# Side-chain swaps in a minibinder against a SWIM zinc finger protein

The starting design was an 83-residue minibinder that laid its β-strands and their adjoining loops against a SWIM zinc finger family protein from unclassified Candidatus Bathyarchaeota. Every structure and binding outcome described here was computed, not measured.

Target sequence: MSLERMIEKAYDLVQKKRVEQVGEGVYNVVGDHGTYIVARKIDGTISCTCPGFIKRGRCSHSLAVLLIQNPKLLKSIERQISKPQQSRRSRRRQPKTRQRQLNV

Starting binder sequence: SRYAAIAEKLKERFGADEVEWVPVEDYVFYLLERDNPDGTVTEMLFVVQKSLSLDEVKRRIDAIAANLPPGNFIKVLDDDDLQ

Predicted starting complex, target first:
């Protein structure tokens, strides 16, 4: 799953009120396939019990918690997602492997 | 470009094999992956506000690198810390 899609799914989770704080830095996140526990410590370390995070170290659930913790970031993402389609750019990537610009 | 300069700084300081970024309004998400000696991969995400000066971003990157969190982490670099 692309980072851009993961961000969009994270915003959707927040908007649908699927993120609930259950302790200091600890959240329940209701995903499509179950409820998962996300923890983000003050030093920024992050974990999620979902299979995607266990496999790859990232997921939309952990990003959703980040948005809840950072209201300015959440508003910025909301503005981006609320724009007409042609105002959004294709993701520019400088990649995993090279220094060339991708078409945007 | 500013994006490439920040990506190179992150790659240098954290030893990442790959850096990917996505601009989103006032922020840029930088995703880094680092292969660990035990064969696992560490994912590090930096969410950087566009309005921060390049020098300030570099200073914060250096500070994070000096006190590197264990494992996967997400850091937000924005002007909230400049009160």
């Amino acid at each position: 799953m692309s980072l851009e899609r993961m961000i969009e799914k994270a915003y959707d989770l927040v908007q649908k009120k699927r993120v609930e704080q259950v302790g200091e830095g600890v959240y329940n996140v209701v995903g499509d396939h179950g409820t998962y526990i996300v923890a983000r410590k003050i030093d920024g370390t992050i974990s999620c019990t979902c299979p995607g995070f266990i496999k790859r170290g990232r997921c939309s659930h952990s990003l959703a918690v980040l948005l809840i913790q950072n209201p300015k970031l959440l508003k910025s993402i909301e503005r981006q997602i609320s724009k007409p389609q042609q105002s959004r750019r294709s993701r520019r990537r400088q990649p995993k492997t090279r220094q060339r610009q991708l078409n945007v | 470009s500013r994006y490439a300069a920040i990506a190179e700084k992150l790659k240098e300081r954290f030893g990442a094999d790959e850096v990917e970024w996505v601009p989103v309004e006032d922020y840029v998400f930088y995703l880094l992956e680092r292969d660990n000696p035990d064969g696992t991969v560490t994912e590090m995400l930096f969410v950087v506000q566009k309005s921060l000066s390049l020098d300030e971003v570099k200073r914060r990157i250096d500070a994070i690198a000096a006190n590197l969190p264990p494992g996967n982490f997400i850091k937000v670099l924005d002007d909230d810390d400049l009160q």

The binder's Val22, Val24, Phe29 and Val47 covered a hydrophobic helical surface formed by the target's Leu3, Ile7, Leu73 and Ile77. Binder Asn72 and Ile74 paired backbone to backbone with the target strand carrying Gly44 and Ile46. Around these regions, acidic binder residues, including Glu25, Asp26, Glu33 and Glu43, formed salt bridges with the target's arginines and lysines.

## Round 1: L68Q

Binder Leu68, a loop residue with no lasting target contact, was swapped for glutamine. The change was predicted to stabilize the complex and was carried forward. Gln68 hydrogen-bonded to the backbone of target Asp43. A leucine side chain cannot make such a bond, which probably explains the gain.

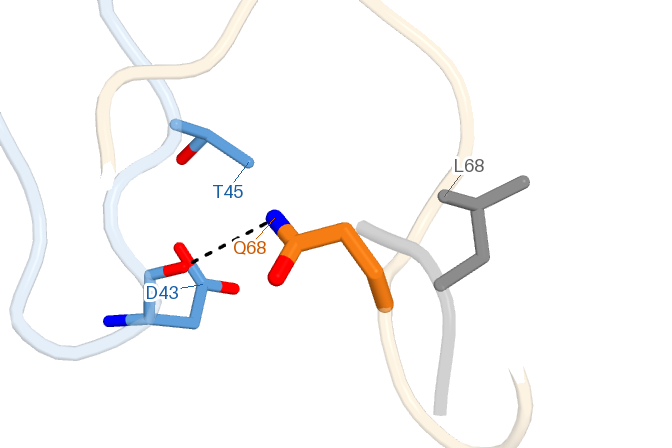
L68Q beside target Asp43 and Thr45, with the old side chain in gray, the new one in orange and target residues in blue. Throughout, dashed lines are the polar contacts of just the one model drawn; a bond that most other predictions lack is treated as absent in the text.

## Round 2: D26L

Leucine replaced binder Asp26, a loop residue that formed a salt bridge with target Arg79 and a hydrogen bond from its backbone to target Ser76. Predicted affinity was far lower than for the best design so far, and aspartate was retained. Leu26 only grazed those partners, and the binder shifted. Its Phe29 reached target Leu63, but Gln68 and Pro69 lost target Asp43, and Glu43 lost target Gly57. The large penalty may have owed more to this rearrangement than to the missing salt bridge itself.

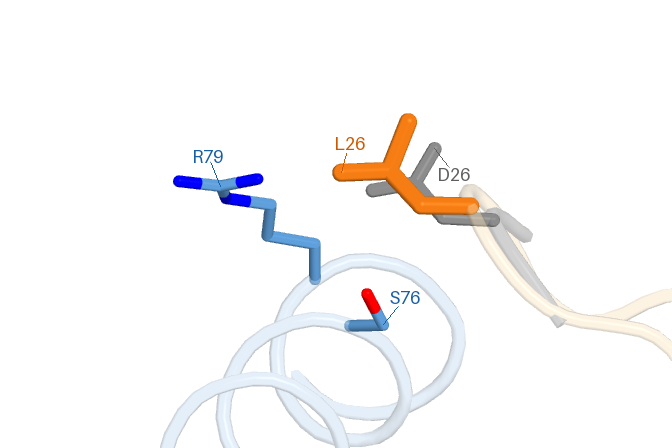
D26L with target Ser76 and Arg79.

## Round 3: E25L

In the same binder loop, Glu25 rested against target Ser76, Arg79 and Gln80 and paired its charge with Lys83. Swapping it for leucine gave a poorer predicted binder, which was set aside. Leu25 still met Arg79 and Gln80 but lost Ser76 and the salt bridge, while binder Trp21 parted from target Pro95. This polar, positively charged patch appeared to suit a carboxylate better than a hydrocarbon.

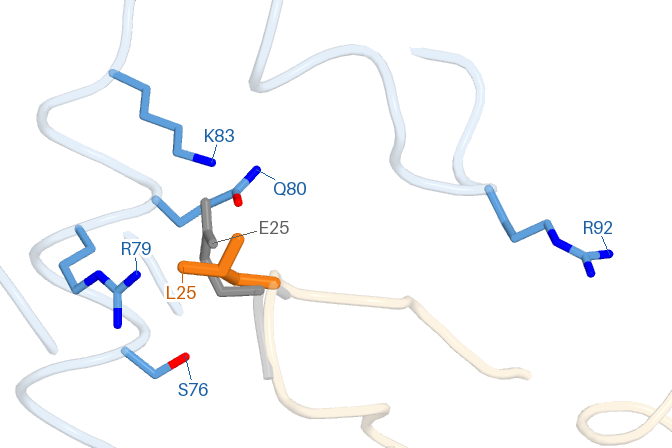
E25L with target Ser76, Arg79, Gln80 and Lys83.

## Round 4: F73M

Binder Phe73, in the fourth strand, made only glancing contact with target Gly44, Thr45 and Ile46 before it was changed to methionine. The calculation strongly disfavored the swap, so phenylalanine stayed. Met73 still brushed Gly44 and Ile46. Binder Tyr27 gained contact with target Lys72, while Trp21 and Pro69 lost target Pro95 and Asp43, respectively. These changes hardly explain so large a penalty. One possibility is that the ring braced its neighbors, Asn72 and Ile74, for pairing with the target backbone.

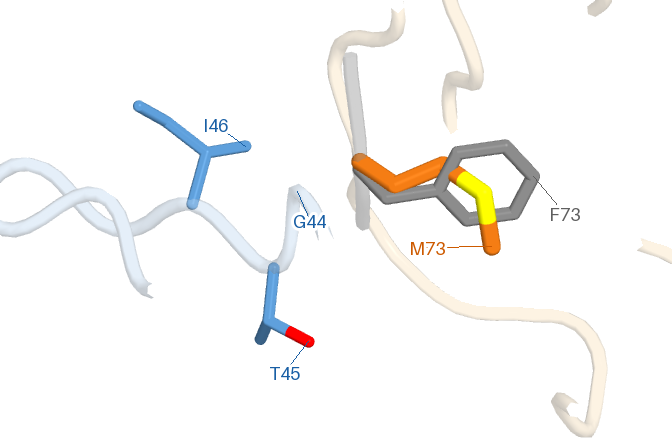
F73M with target Gly44, Thr45 and Ile46.

## Round 5: F29Y

Tyrosine took the place of binder Phe29, which reached from the second strand to target Ile7, Leu73 and Ile77. Predicted affinity was about the same, and the swap was not kept. Tyr29 retained only Ile7, and the binder lost its Trp21 contact with target Pro95 and its Asp79 salt bridge with target Lys72. New contacts from binder Glu20 to target Leu3 and from binder Val22 to Ile7 may have compensated.

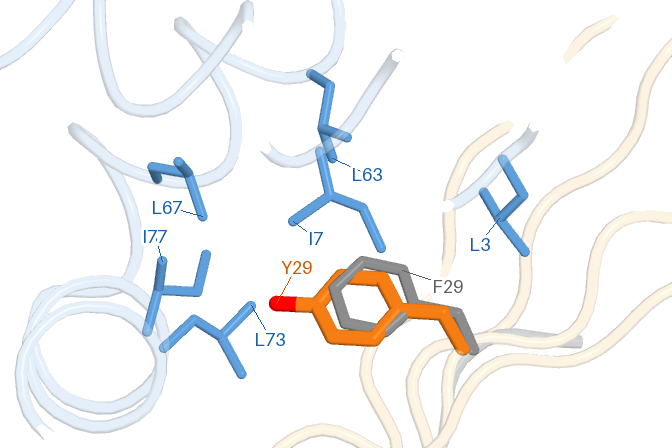
F29Y among target Ile7, Leu63, Leu73 and Ile77.

## Round 6: E43Q

Binder Glu43, in the third strand, lay against target Gly57 and Arg58 and formed a salt bridge with the latter. Its replacement by glutamine was neither favored nor disfavored by the calculation, leaving the best design so far unchanged. Gln43 gave up Arg58 but hydrogen-bonded to the Gly57 backbone. Binder Glu20 picked up a salt bridge with Arg58 and contact with target Leu3, while binder Trp21 lost target Pro95. The gains and losses apparently balanced.

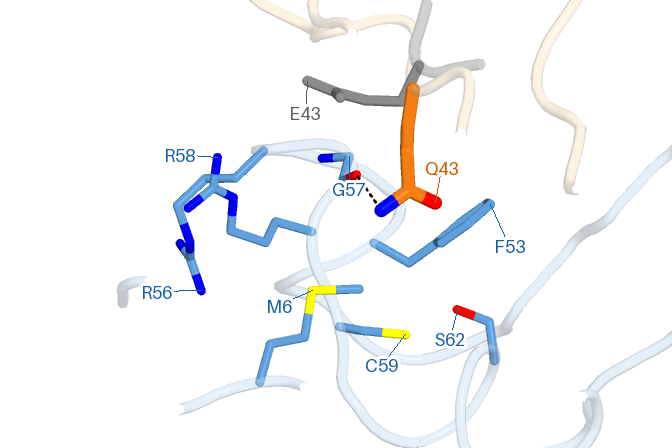
E43Q with target Arg56, Gly57 and Arg58.

## Round 7: V24F

Val24, which touched target Ile77 and Gln80 from the binder's first strand, was enlarged to phenylalanine. The result was a comparable predicted binder and was not adopted. The ring kept both contacts and extended to target Glu4 and Ile7, although binder Trp21 lost target Pro95. There seemed to be room for extra bulk here, but no net benefit from it.

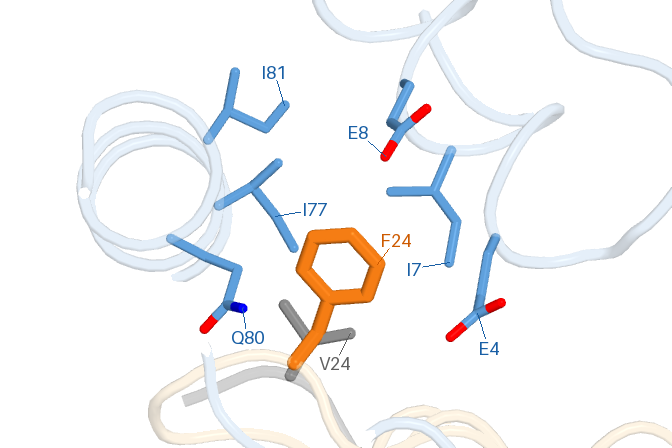
V24F with target Glu4, Ile7, Ile77 and Gln80.

## Round 8: W21Y

Binder Trp21, in the first strand, leaned on target Pro95 in the best design so far and was swapped for tyrosine. Predicted affinity hardly moved, and tryptophan was kept. Tyr21 found no consistent partner, suggesting that this contact with the target's C-terminal tail had contributed little.

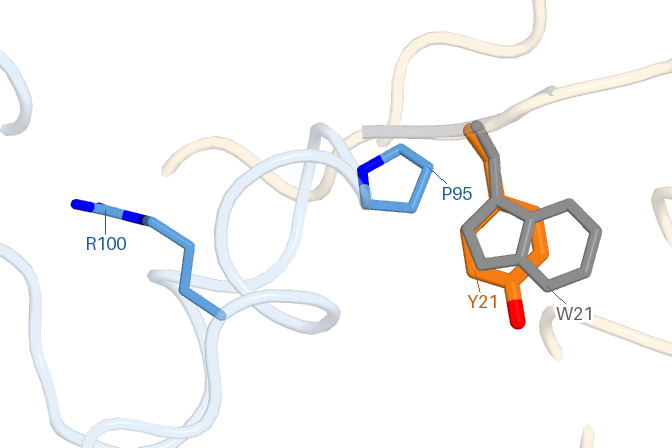
W21Y with target Pro95 and Arg100.

## Round 9: E43S

Binder Glu43, still against target Gly57 and salt-bridged to Arg58, was changed to serine. Predicted affinity was higher, and E43S joined L68Q in the best design so far. Ser43 hydrogen-bonded to the backbone of target Arg56 while staying in contact with Gly57 and Arg58. Binder Glu20, Phe29 and Thr40 gained contacts with target Leu3, Leu63 and Lys55, respectively, although binder Pro69 eased away from target Asp43.

Glutamine had also removed the charge and bonded to the target backbone, without benefit. Serine's advantage therefore probably came from its small size, which could have let the binder's sheet settle closer to this target loop.

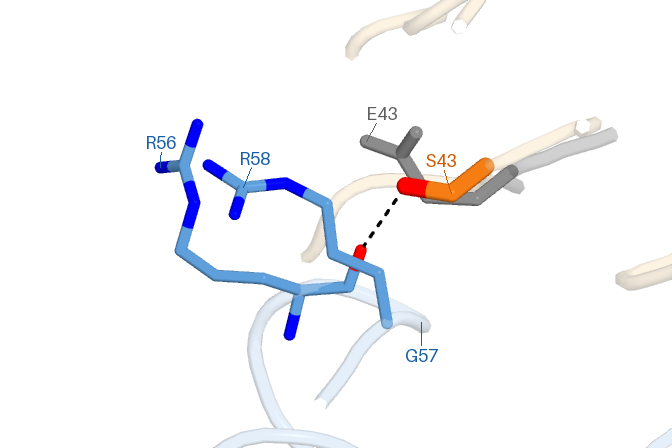
E43S with target Arg56, Gly57 and Arg58.

## Round 10: E8D

Glu8, in the binder's first helix, only skimmed target Gln101 and was shortened to aspartate. The calculation showed no clear preference, so glutamate remained. Asp8 had no persistent target contact, while binder Trp21 gained one with target Gln94. The position was probably too peripheral for its length to matter.

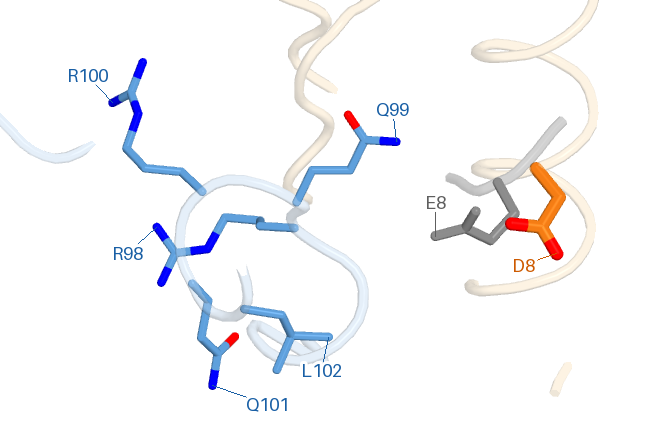
E8D with target Arg98, Arg100 and Gln101.

## Round 11: D26L

Leucine was again substituted for binder Asp26, now in the design carrying Ser43, where the aspartate hydrogen-bonded to target Ser76 and formed a salt bridge with Arg79. This time predicted affinity was essentially unchanged, and the swap was not retained. Leu26 again made only faint contact with both partners, but the binder stayed in place. The contrast with round 2 suggests that the salt bridge was dispensable when the rest of the interface held, perhaps because Ser43 steadied it.

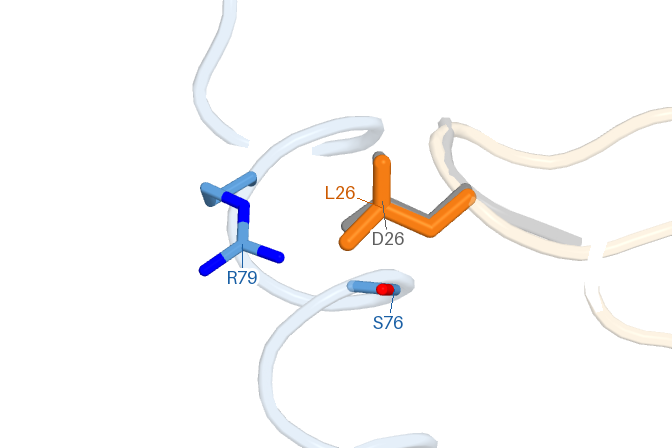
D26L beside target Ser76 and Arg79.

## Round 12: P69R

Binder Pro69, a loop residue at the fringe of target Asp43 and Thr45, became arginine. The swap was predicted neither to stabilize nor to destabilize the complex and was dropped. Arg69 formed no salt bridge with Asp43 and instead lay near the like charge of target Lys41. Any repulsion was seemingly mild, as is plausible for long, flexible side chains.

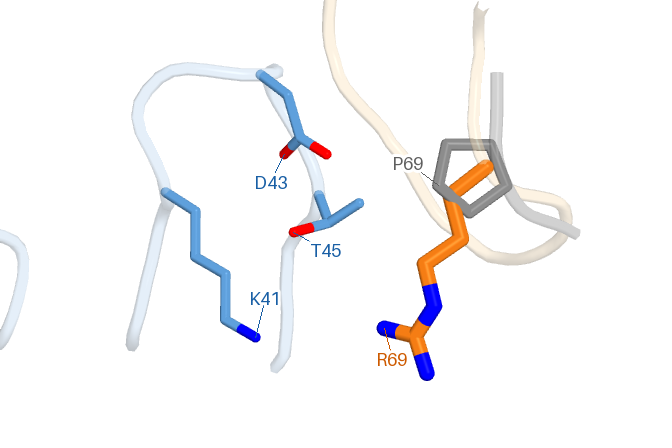
P69R with target Lys41, Asp43 and Thr45.

## Round 13: K11A

Alanine replaced Lys11, a residue of the binder's first helix with no regular target partner. The variant was a similar predicted binder and was not carried forward. Ala11 likewise made no sustained contact. The binder shifted and its Asp26 lost the hydrogen bond to target Ser76, so not every repositioning appeared costly.

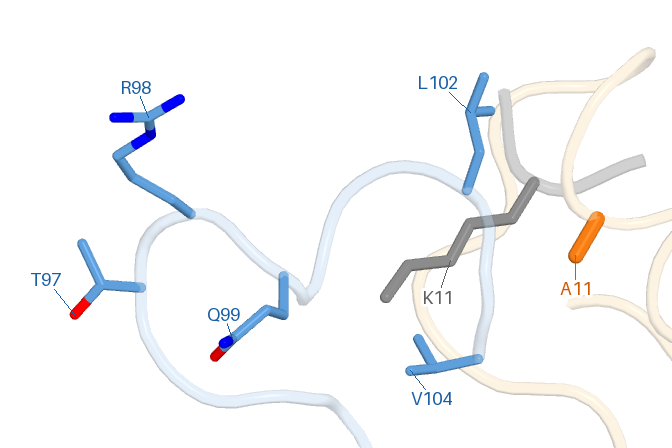
K11A with target Thr97, Arg98, Gln99 and Leu102.

## Round 14: E8A

Binder Glu8, with its marginal contact to target Gln101, was trimmed to alanine. Predicted affinity stayed about level, and the best design so far stood. Ala8 did not engage the target consistently. Together with E8D, this implied that neither length nor charge mattered much at this helical position.

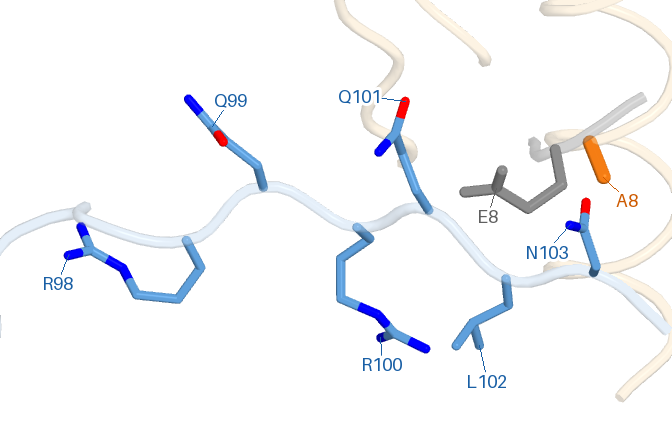
E8A with target Arg98, Arg100 and Gln101.

## Round 15: V76L

Binder Val76, in the fourth strand, sat against target Leu66 and was swapped for leucine. The calculation favored neither version, and valine was kept. Leu76 touched target Asn70 instead, while binder Ile74 gained target Ser62 and the backbone of binder Asp26 bonded to target Ser76. The longer side chain seemed to trade contacts of similar worth.

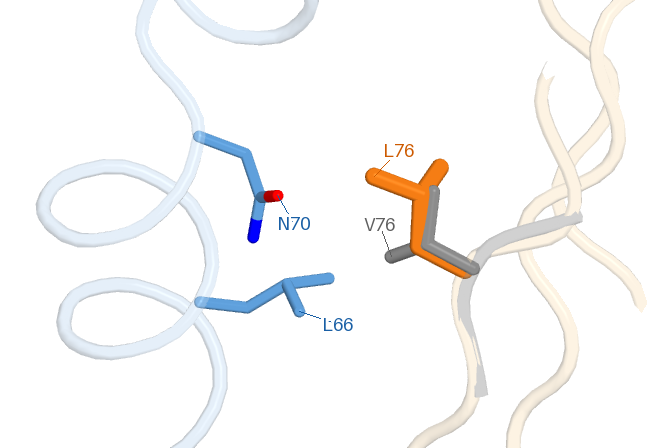
V76L with target Leu66 and Asn70.

## Round 16: V24Q

Glutamine was placed at binder Val24, which had contacted target Ile77 and Gln80. There was little change in predicted affinity, and the swap was not adopted. Gln24 kept only Ile77. Binder Glu25 no longer rested on target Ser76, Arg79 or Gln80, whereas binder Asp26 settled against Ser76. Taken with V24F, this pointed to a position that tolerated both aromatic and polar side chains.

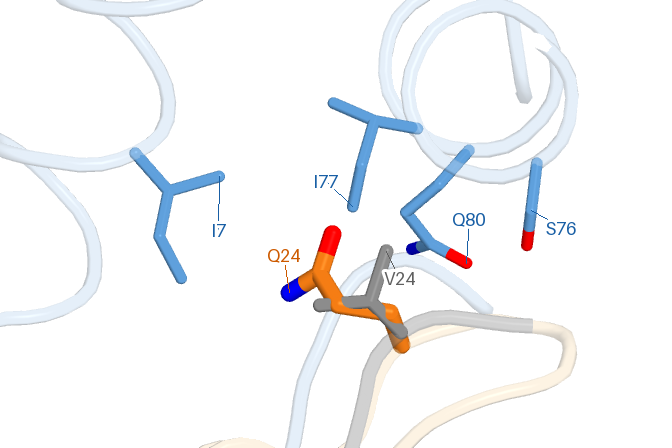
V24Q with target Ser76, Ile77 and Gln80.

## Round 17: F29Y

Binder Phe29, now touching target Leu63 as well as Ile7, Leu73 and Ile77, was changed to tyrosine in the Ser43 background. As in round 5, predicted affinity was about the same, and phenylalanine stayed. Tyr29 held only Ile7, and binder Asp26 lost its hydrogen bond to target Ser76. No compensating contacts appeared, so the contacts leave this tolerance unexplained; an aromatic ring of either kind may have sufficed.

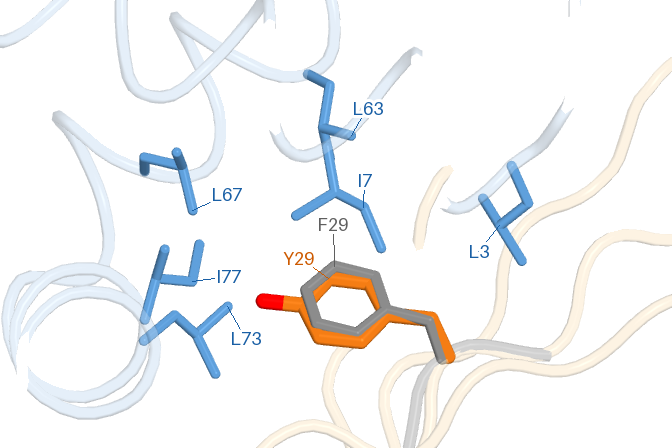
F29Y with target Ile7, Leu63, Leu73 and Ile77.

## The resulting design

The best design overall came from round 9 and carried L68Q and E43S. It was a far better predicted binder than the starting design, and its interface was modelled with confidence.

Final binder sequence: SRYAAIAEKLKERFGADEVEWVPVEDYVFYLLERDNPDGTVTSMLFVVQKSLSLDEVKRRIDAIAANQPPGNFIKVLDDDDLQ

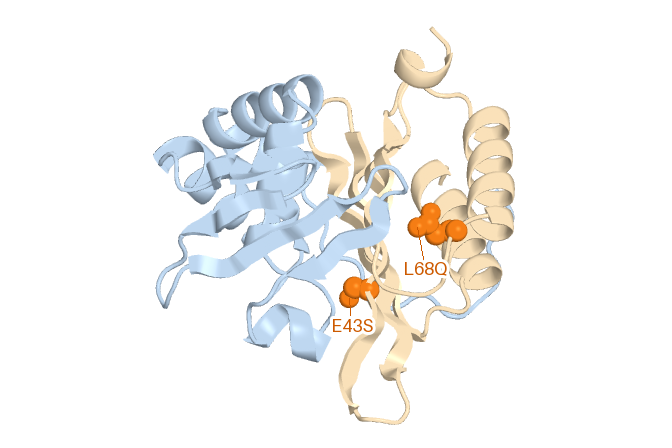
The whole final complex, with the target in pale blue, the binder in pale orange and the side chains changed by E43S and L68Q as orange spheres.

## What the target wants from a binder

The predictions favored a sheet that combined hydrophobic cover with hydrogen bonds to the target backbone. Binder Val22, Val24, Tyr27, Phe29 and Val47 covered the target surface around Leu3, Ile7, Leu73 and Ile77, while binder Ile74 and Val76 met target Leu66. Larger side chains at binder positions 24, 29 and 76 were tolerated without gain. Backbone pairing joined binder Asn72 and Ile74 to target Ile46 and Gly44, and binder Val41 to target Lys55 and Gly57.

The favored swaps placed neutral polar groups against target loop backbone: glutamine over leucine at binder position 68, and the small serine over glutamate or glutamine at 43. Acidic binder residues at 25, 26, 33, 79 and 80 complemented the target's basic side chains. The calculation argued against leucine at 25, and leucine at 26 was neutral or very costly depending on the background. It also strongly preferred phenylalanine to methionine at 73, despite that residue's scant target contact. Swaps at binder positions 8, 11, 21 and 69 made little difference to predicted affinity.